Antibody variants against an Acinetobacter DUF3969 family protein

The target is a DUF3969 family protein from Acinetobacter: MKFETNNLNAEFYLASLALGILEAMKQGVVHPDIGIWSLGKLQSSQQFENSLFLSEDLKYVIGCLDEIDVWTSLDPQNGLEKQLIMIDELRVKCLKILKHLDYKEMNLSIELSMDEYDLD

The starting antibody Fv, with its heavy chain (HC) and light chain (LC) each numbered sequentially, is: VH: QVQLQQSGPRLVRPSQTLSLTCAISGDSVSSTSSSWSWIRQSPSRGLEWLGRTFYLKSWRNEYAVSVKSRITVNPDTSRNQFTLQLNSVTPEDTALYYCARAELKLQAPSFEYWGQGTLVTVSS VL: QSALTQPASVSGSPGQSITISCTGTSSGIGDFDFVTWYQQHPDKAPKVLLYYVDLRPSGVSSRFSGSKSGNTASLTISGLQAEDQADYHCSSLDLDGDVVFGGGTKLTVL

Predicted structure:
Amino acid sequence: MKFETNNLNAEFYLASLALGILEAMKQGVVHPDIGIWSLGKLQSSQQFENSLFLSEDLKYVIGCLDEIDVWTSLDPQNGLEKQLIMIDELRVKCLKILKHLDYKEMNLSIELSMDEYDLD
Amino acid sequence: QVQLQQSGPRLVRPSQTLSLTCAISGDSVSSTSSSWSWIRQSPSRGLEWLGRTFYLKSWRNEYAVSVKSRITVNPDTSRNQFTLQLNSVTPEDTALYYCARAELKLQAPSFEYWGQGTLVTVSS
Amino acid sequence: QSALTQPASVSGSPGQSITISCTGTSSGIGDFDFVTWYQQHPDKAPKVLLYYVDLRPSGVSSRFSGSKSGNTASLTISGLQAEDQADYHCSSLDLDGDVVFGGGTKLTVL
């Protein structure tokens, strides 16, 4: 399955996905290490980091996703509290991004692949 | 122990640039666990956060909406300090200016280390 | 004008409990726990009393406690002492990512 969109829609979908993942972490439904294996991987992409169309706030949020899980080992006494605070700060930045977007140009195309079945 | 020592002129003429320096001991301005802010205090407006600088994979800045067009906060790694520049000042910028340190990625939580404060007067 | 509303002054006698309120809009305090309380004595920089609504830094007396309900955060000082006479400030984070402060509350110990 492929999701394709323009640069303005990319900001919306990436901020929305980040917000959803952060909320799931806050609620304890998803382990914080998912940040590394999900959107956090984008920070190693030169196209992402060098984009003139993606906001610095989005780059900050994505760049922080692999840092959330570190707090509990870095600070055994207070790490969980700092982890929760960090999740909340990143949620606020996602909301800031979404607050300032112009939604009138939103689009999304989706390609779903269908397997050909053998009719034998 | 982290200590913050401020310096800079105490009188600035209207339309000029207010410049202050905050020297850091007990930590590094380039620490990946710290952020470095400027906050001012006046009787009419109370405490106001102005902006911060920090290192997260690159140097970054965040500035309060109210001063974003006039403010620059810069690190100086060679002198282990950071600076405030506020352009086009008016008498409304008269305030007691503080530098402060907070843990990076905890932008909202707390400024646990403060400089001694510098009262800056903007007057002809 | 402050984004967070605090009473200008409160007073109490030694040994009493007092509460200082901090009220914001729903986009500030309501949905998030970004509430920090500072104590400031004359000619001194602010000192953190509580952060994240009710978390207490090491070295801060357990007489200081915090709570939040809706858009209002509260600082409660129990067992009031003369040394508690100071200005108290609340702060939060707005949706633009700015740190915002209340106007401050002067506490007088009678």
């Amino acid at each position: 399955m492929k999701f394709e969109t323009n640069n303005l829609n990319a900001e919306f979908y990436l901020a929305s996905l980040a917000l959803g993942i952060l909320e799931a972490m806050k609620q304890g439904v998803v382990h914080p290490d998912i940040g590394i294996w999900s959107l956090g991987k984008l920070q190693s992409s030169q196209q992402f980091e060098n984009s003139l169309f993606l906001s610095e706030d989005l780059k900050y949020v994505i760049g922080c996703l692999d840092e959330i899980d570190v707090w509990t080992s870095l600070d055994p006494q207070n790490g969980l509290e700092k982890q929760l605070i960090m999740i909340d700060e990143l949620r606020v930045k996602c909301l800031k991004i979404l607050k300032h977007l112009d939604y009138k140009e939103m689009n999304l195309s989706i390609e779903l692949s269908m397997d050909e079945y053998d009719l034998d | 122990q982290v200590q913050l020592q401020q310096s800079g002129p105490r009188l600035v003429r209207p339309s000029q640039t207010l410049s202050l320096t905050c020297a850091i001991s007990g930590d590094s301005v380039s620490s990946t666990s710290s952020s470095w802010s400027w906050i001012r205090q006046s009787p009419s407006r109370g405490l106001e956060w102005l902006g911060r600088t920090f290192y997260l994979k690159s140097w970054r800045n965040e500035y309060a909406v109210s001063v974003k067009s006039r403010i620059t906060v810069n690190p100086d790694t060679s002198r282990n300090q950071f600076t405030l520049q506020l352009n086009s000042v008016t008498p409304e910028d008269t305030a007691l200016y503080y530098c402060a340190r907070a843990e990076l990625k905890l932008q909202a939580p707390s400024f646990e280390y403060w400089g001694q404060g510098t009262l800056v007067t903007v007057s002809s | 004008q402050s984004a967070l509303t605090q009473p200008a002054s409160v007073s109490g006698s030694p040994g009493q409990s007092i509460t200082i309120s901090c009220t914001g809009t729903s986009s500030g305090i309501g949905d998030f726990d970004f509430v920090t309380w500072y104590q400031q004595h004359p000619d001194k920089a602010p000192k953190v009393l509580l952060y994240y609504v009710d978390l207490r830094p090491s070295g801060v007396s357990s007489r200081f406690s915090g709570s939040k309900s809706g858009n209002t955060a509260s600082l409660t000082i129990s067992g009031l002492q003369a040394e508690d006479q100071a200005d108290y400030h609340c702060s939060s984070l707005d949706l633009d990512g700015d740190v915002v402060f209340g106007g401050g509350t002067k506490l007088t110990v009678l």

All structures and binding effects here are computed estimates that experiments would have to confirm.

The first design makes the swap HC K57T in CDR-H2, where the lysine only grazes target Q43. It comes out behind the starting design in the prediction and is set aside. The variant cannot be placed on the target with confidence, so its contacts offer no explanation.

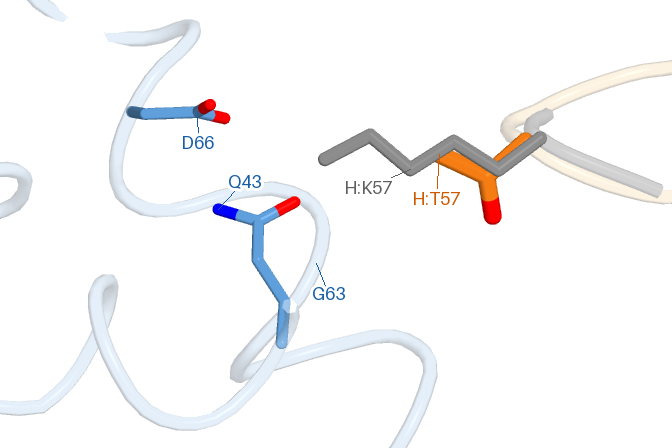
HC K57T laid onto the starting design's pose near target Q43, G63 and D66, with the old side chain gray, the new one orange and target residues blue. Only one of the repeated predictions is pictured each time, with dashes for its possible hydrogen bonds; the text counts only contacts that most of the models share.

HC K105H changes a CDR-H3 lysine that rests against target E67 and M86 and forms a salt bridge with E67. Predicted affinity rises, making this the best design so far. The histidine hydrogen bonds to target Y60, E67 and E89 and fits against Y60, C64 and M86. Nearby, HC L56 gains contact with target C64, and HC R60 with target Y60. A compact ring that can both donate and accept hydrogen bonds probably suits this partly acidic, partly hydrophobic spot better than a flexible lysine.

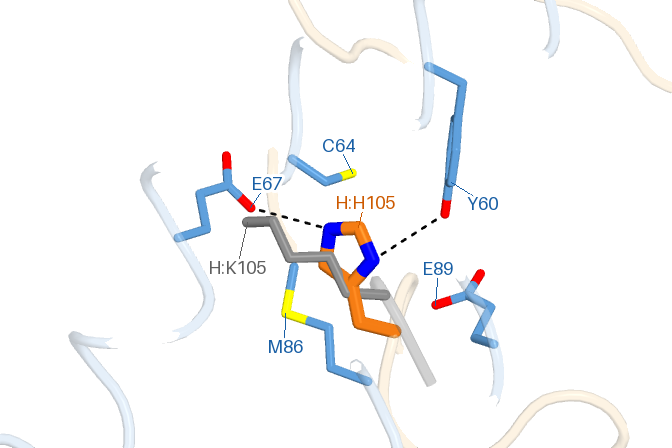
HC K105H with target Y60, C64, E67, M86 and E89.

With that histidine carried forward, HC L104S replaces the neighboring leucine, which just brushes target Y60 and E89. The swap is predicted to be neutral, and leucine stays. Serine makes no lasting contact, while the loop's contacts shuffle, with target M86 passing from HC H105 to HC L106. The leucine side chain seems to contribute little directly.

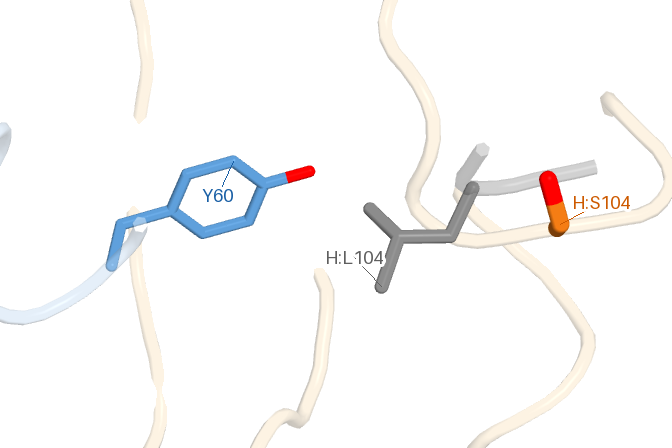
HC L104S beside target Y60.

HC H105W puts tryptophan in place of the histidine that sits among target Y60, C64, E67, M86 and E89. The modelled interface deteriorates sharply. No reliable bound arrangement emerges, so the cause is uncertain, but the larger ring may not fit, and it lacks histidine's hydrogen bond accepting nitrogen.

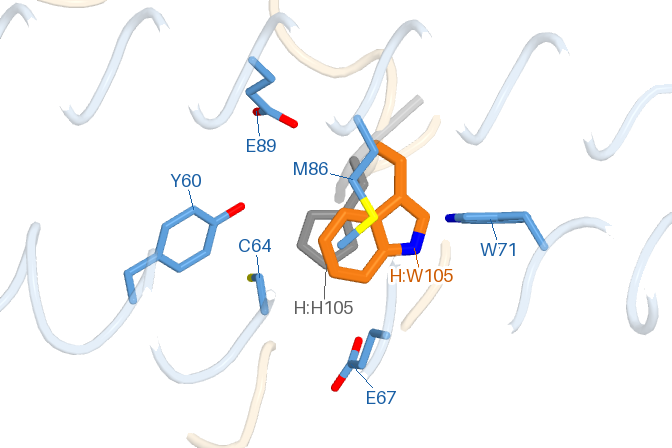
HC H105W with target Y60, C64, E67, W71, M86 and E89.

HC H105G takes the same histidine, with its hydrogen bonds to target Y60, E67 and E89, down to bare backbone. Predicted binding is reduced, so histidine remains. Glycine only skims target I85, M86 and E89, and although HC Q107 picks up a hydrogen bond to E89, LC F34 loses touch with target V92. Taken together, the variants suggest that this site favors a medium-sized polar ring.

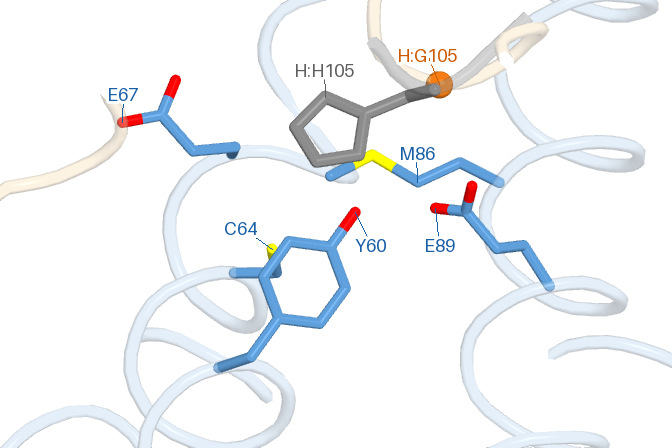
HC H105G with target Y60, C64, E67, M86 and E89.

In CDR-H2, HC R60V replaces an arginine that forms a salt bridge with target E56 and lies along K59 and Y60. This swap is predicted to be deleterious and is dropped. The variant's placement is too uncertain to read contacts from, though valine plausibly lacks both the reach and the charge to engage E56.

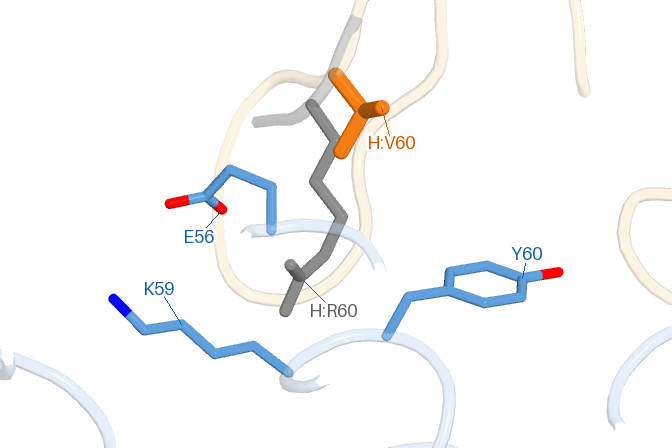
HC R60V with target E56, K59 and Y60.

LC F34L alters a CDR-L1 phenylalanine that presses against target D88, E89 and V92. The design comes out ahead in the prediction and becomes the best design so far. Leucine itself keeps only the D88 contact, but LC D33 gains a salt bridge to target K26 and a backbone hydrogen bond to D88, and LC Y52 reaches target L84. Across the interface, HC L56 loses target C64 and HC K57 loses a salt bridge to target D66. The smaller side chain may let its light chain neighbors settle closer, a benefit that its own contacts would never reveal.

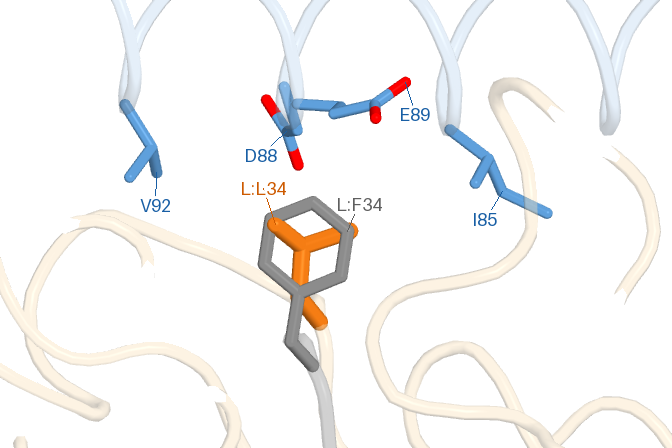
LC F34L with target I85, D88, E89 and V92.

Building on HC H105 and LC L34, the next design carries HC R60F. The arginine now touches target Y60 and holds E56 through a salt bridge and a hydrogen bond to its backbone. Predicted affinity falls, and arginine is retained. Phenylalanine still leans on Y60, and LC L34 gains target I85, but the links to E56 are gone. As with valine, a hydrophobic side chain appears unable to replace that polar attachment.

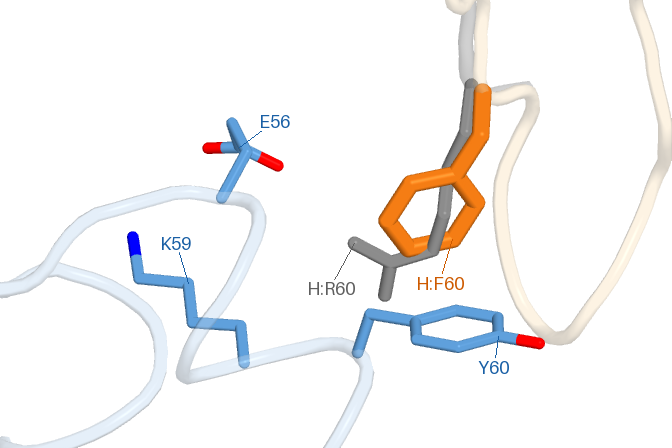
HC R60F with target E56, K59 and Y60.

HC K57Y exchanges a lysine that, in the best design so far, hydrogen bonds to target Q43 and the backbone of G63. Predicted binding is essentially unchanged, so lysine stays. Tyrosine preserves those bonds, adds another to target E67 and rests on G63. Alongside the threonine result, this suggests that a long side chain with a polar tip matters more here than positive charge.

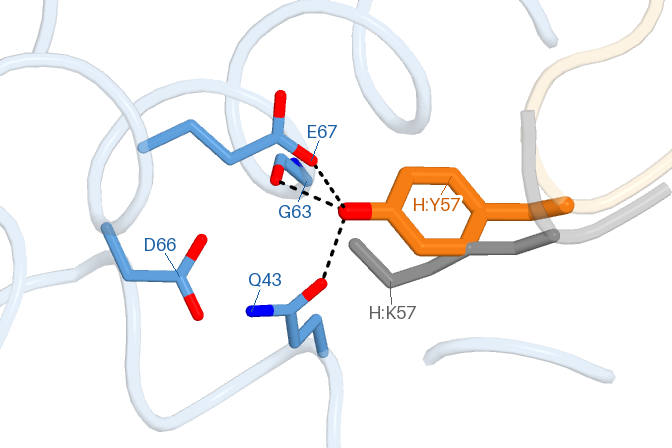
HC K57Y with target Q43, G63, D66 and E67.

HC L106Y changes a CDR-H3 leucine lying against target K82 and I85. The design comes out about level in the prediction and is not taken forward. Tyrosine keeps K82 but gives up I85, while LC D31 gains a backbone hydrogen bond to target R91. The position apparently has room for a larger uncharged residue without profiting from it.

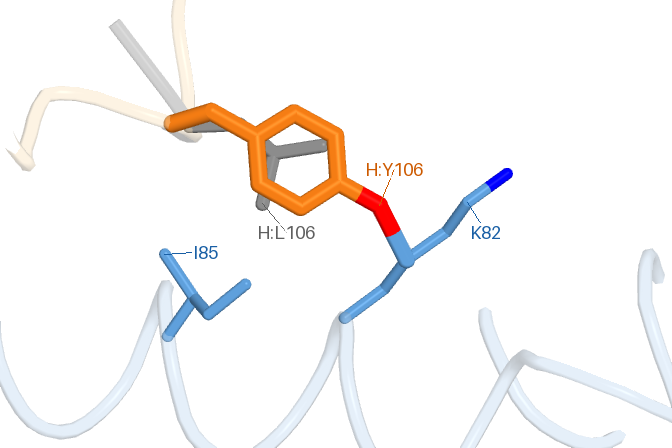
HC L106Y with target K82 and I85.

HC L106E puts a negative charge where that leucine meets target K82 and I85. The modelled interface deteriorates, and leucine is kept. Glutamate does form a salt bridge with K82 and touches target W71, but it loses I85, and HC H105 trades its hydrogen bond with target E67 for one with E89. The salt bridge may not repay the cost of stripping water from a carboxylate and disturbing the neighboring histidine.

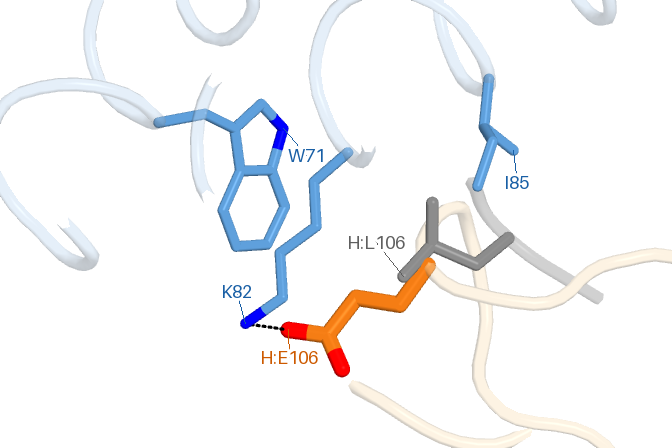
HC L106E with target W71, K82 and I85.

LC D33Y replaces an aspartate that pairs with target K26 and makes a backbone hydrogen bond to target D88, while sitting close to that residue's like charge. Predicted binding is greatly reduced, and the swap is discarded. Tyrosine merely lies against K26, with neither the salt bridge nor the backbone bond. LC F32 also loses target D88 and R91, and HC R60 loses its bond to the backbone of target E56, although LC D31 gains a salt bridge to R91. The aspartate probably helps position the whole loop, which would outweigh any repulsion from D88.

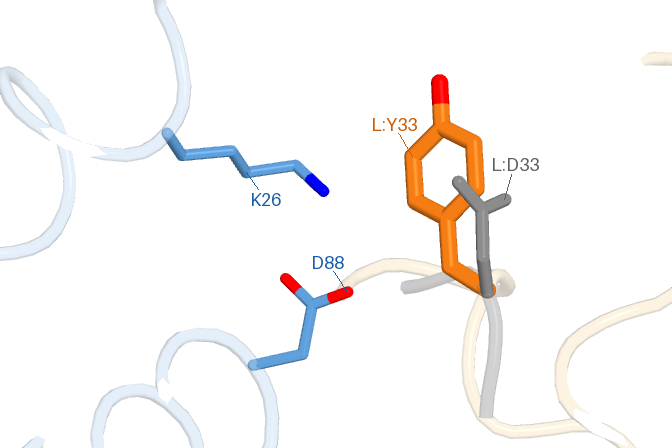
LC D33Y with target K26 and D88.

HC L56H changes a CDR-H2 leucine that sits against target Y60. The swap is predicted to be beneficial and joins the best design so far. Histidine keeps Y60, extends across target G63, C64 and E67, and hydrogen bonds to E67. HC K57 regains its salt bridge to target D66 and LC L34 touches target I85, while HC L106 lets go of target K82 and I85. As at HC position 105, a ring that combines packing with hydrogen bonding seems to suit the surface between Y60 and E67.

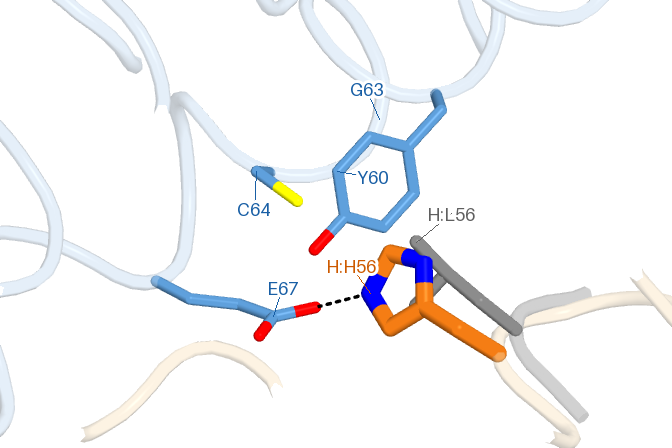
HC L56H with target Y60, G63, C64 and E67.

On that background, HC P109F replaces a CDR-H3 proline that makes only glancing contact with target E89. Predicted affinity holds about steady, so proline remains. Phenylalanine sits more fully against E89, HC L106 recovers target K82 and LC D96 rests against target H100, but LC L34 loses target I85. A hydrophobic ring probably has little to gain from covering a charged glutamate.

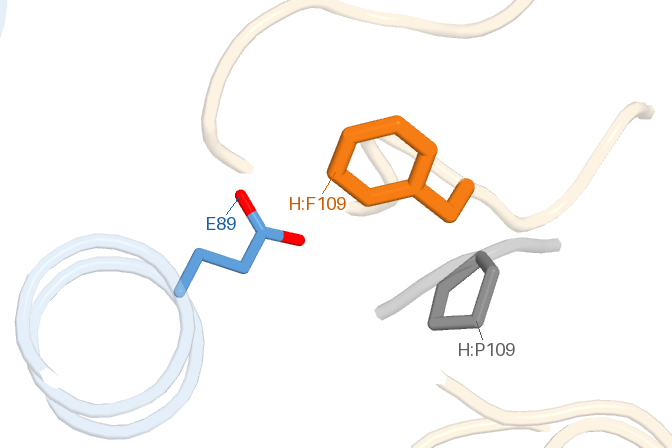
HC P109F beside target E89.

The best design overall combines HC L56H, HC K105H and LC F34L. It comes out far ahead of the start in the prediction, with a confidently modelled interface. Its sequence is: VH: QVQLQQSGPRLVRPSQTLSLTCAISGDSVSSTSSSWSWIRQSPSRGLEWLGRTFYHKSWRNEYAVSVKSRITVNPDTSRNQFTLQLNSVTPEDTALYYCARAELHLQAPSFEYWGQGTLVTVSS VL: QSALTQPASVSGSPGQSITISCTGTSSGIGDFDLVTWYQQHPDKAPKVLLYYVDLRPSGVSSRFSGSKSGNTASLTISGLQAEDQADYHCSSLDLDGDVVFGGGTKLTVL

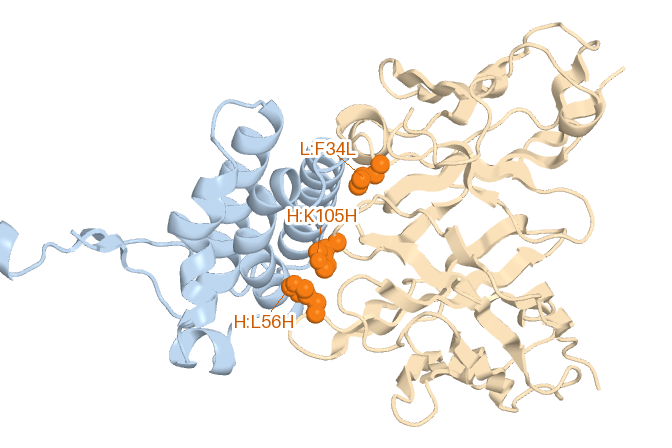
The whole final complex, with the target pale blue, the binder pale orange and the side chains of HC H56, HC H105 and LC L34 as orange spheres.

For this target, the predictions favor compact polar rings near target Y60 and E67. Histidines at HC 56 and 105 both hydrogen bond to E67 in the final model, while HC F54 rests on Y60. Around them, the predictions favor arginine at HC 60 to hold target E56, and a long, polar-tipped residue at HC 57 to reach target Q43 and G63. An uncharged leucine or tyrosine serves at HC 106, and the swaps tried at HC 104 and 109 make little difference.

On the light chain, the predictions favor aspartate at LC 33, facing target K26, with leucine rather than phenylalanine beside it at LC 34. LC F32, Y51, Y52, L93 and L95 cover the helical target surface that includes I85, V92 and the target's own L95. Salt bridges also join HC E62 to target K93, HC E103 to target K82 and LC D96 to target K99, though none of these supporting positions is varied here.

The predictions disfavor tryptophan or glycine at HC 105, a short threonine at HC 57 and a negative charge at HC 106. They also argue against trading the salt bridges at HC 60 and LC 33 for side chains that offer only packing.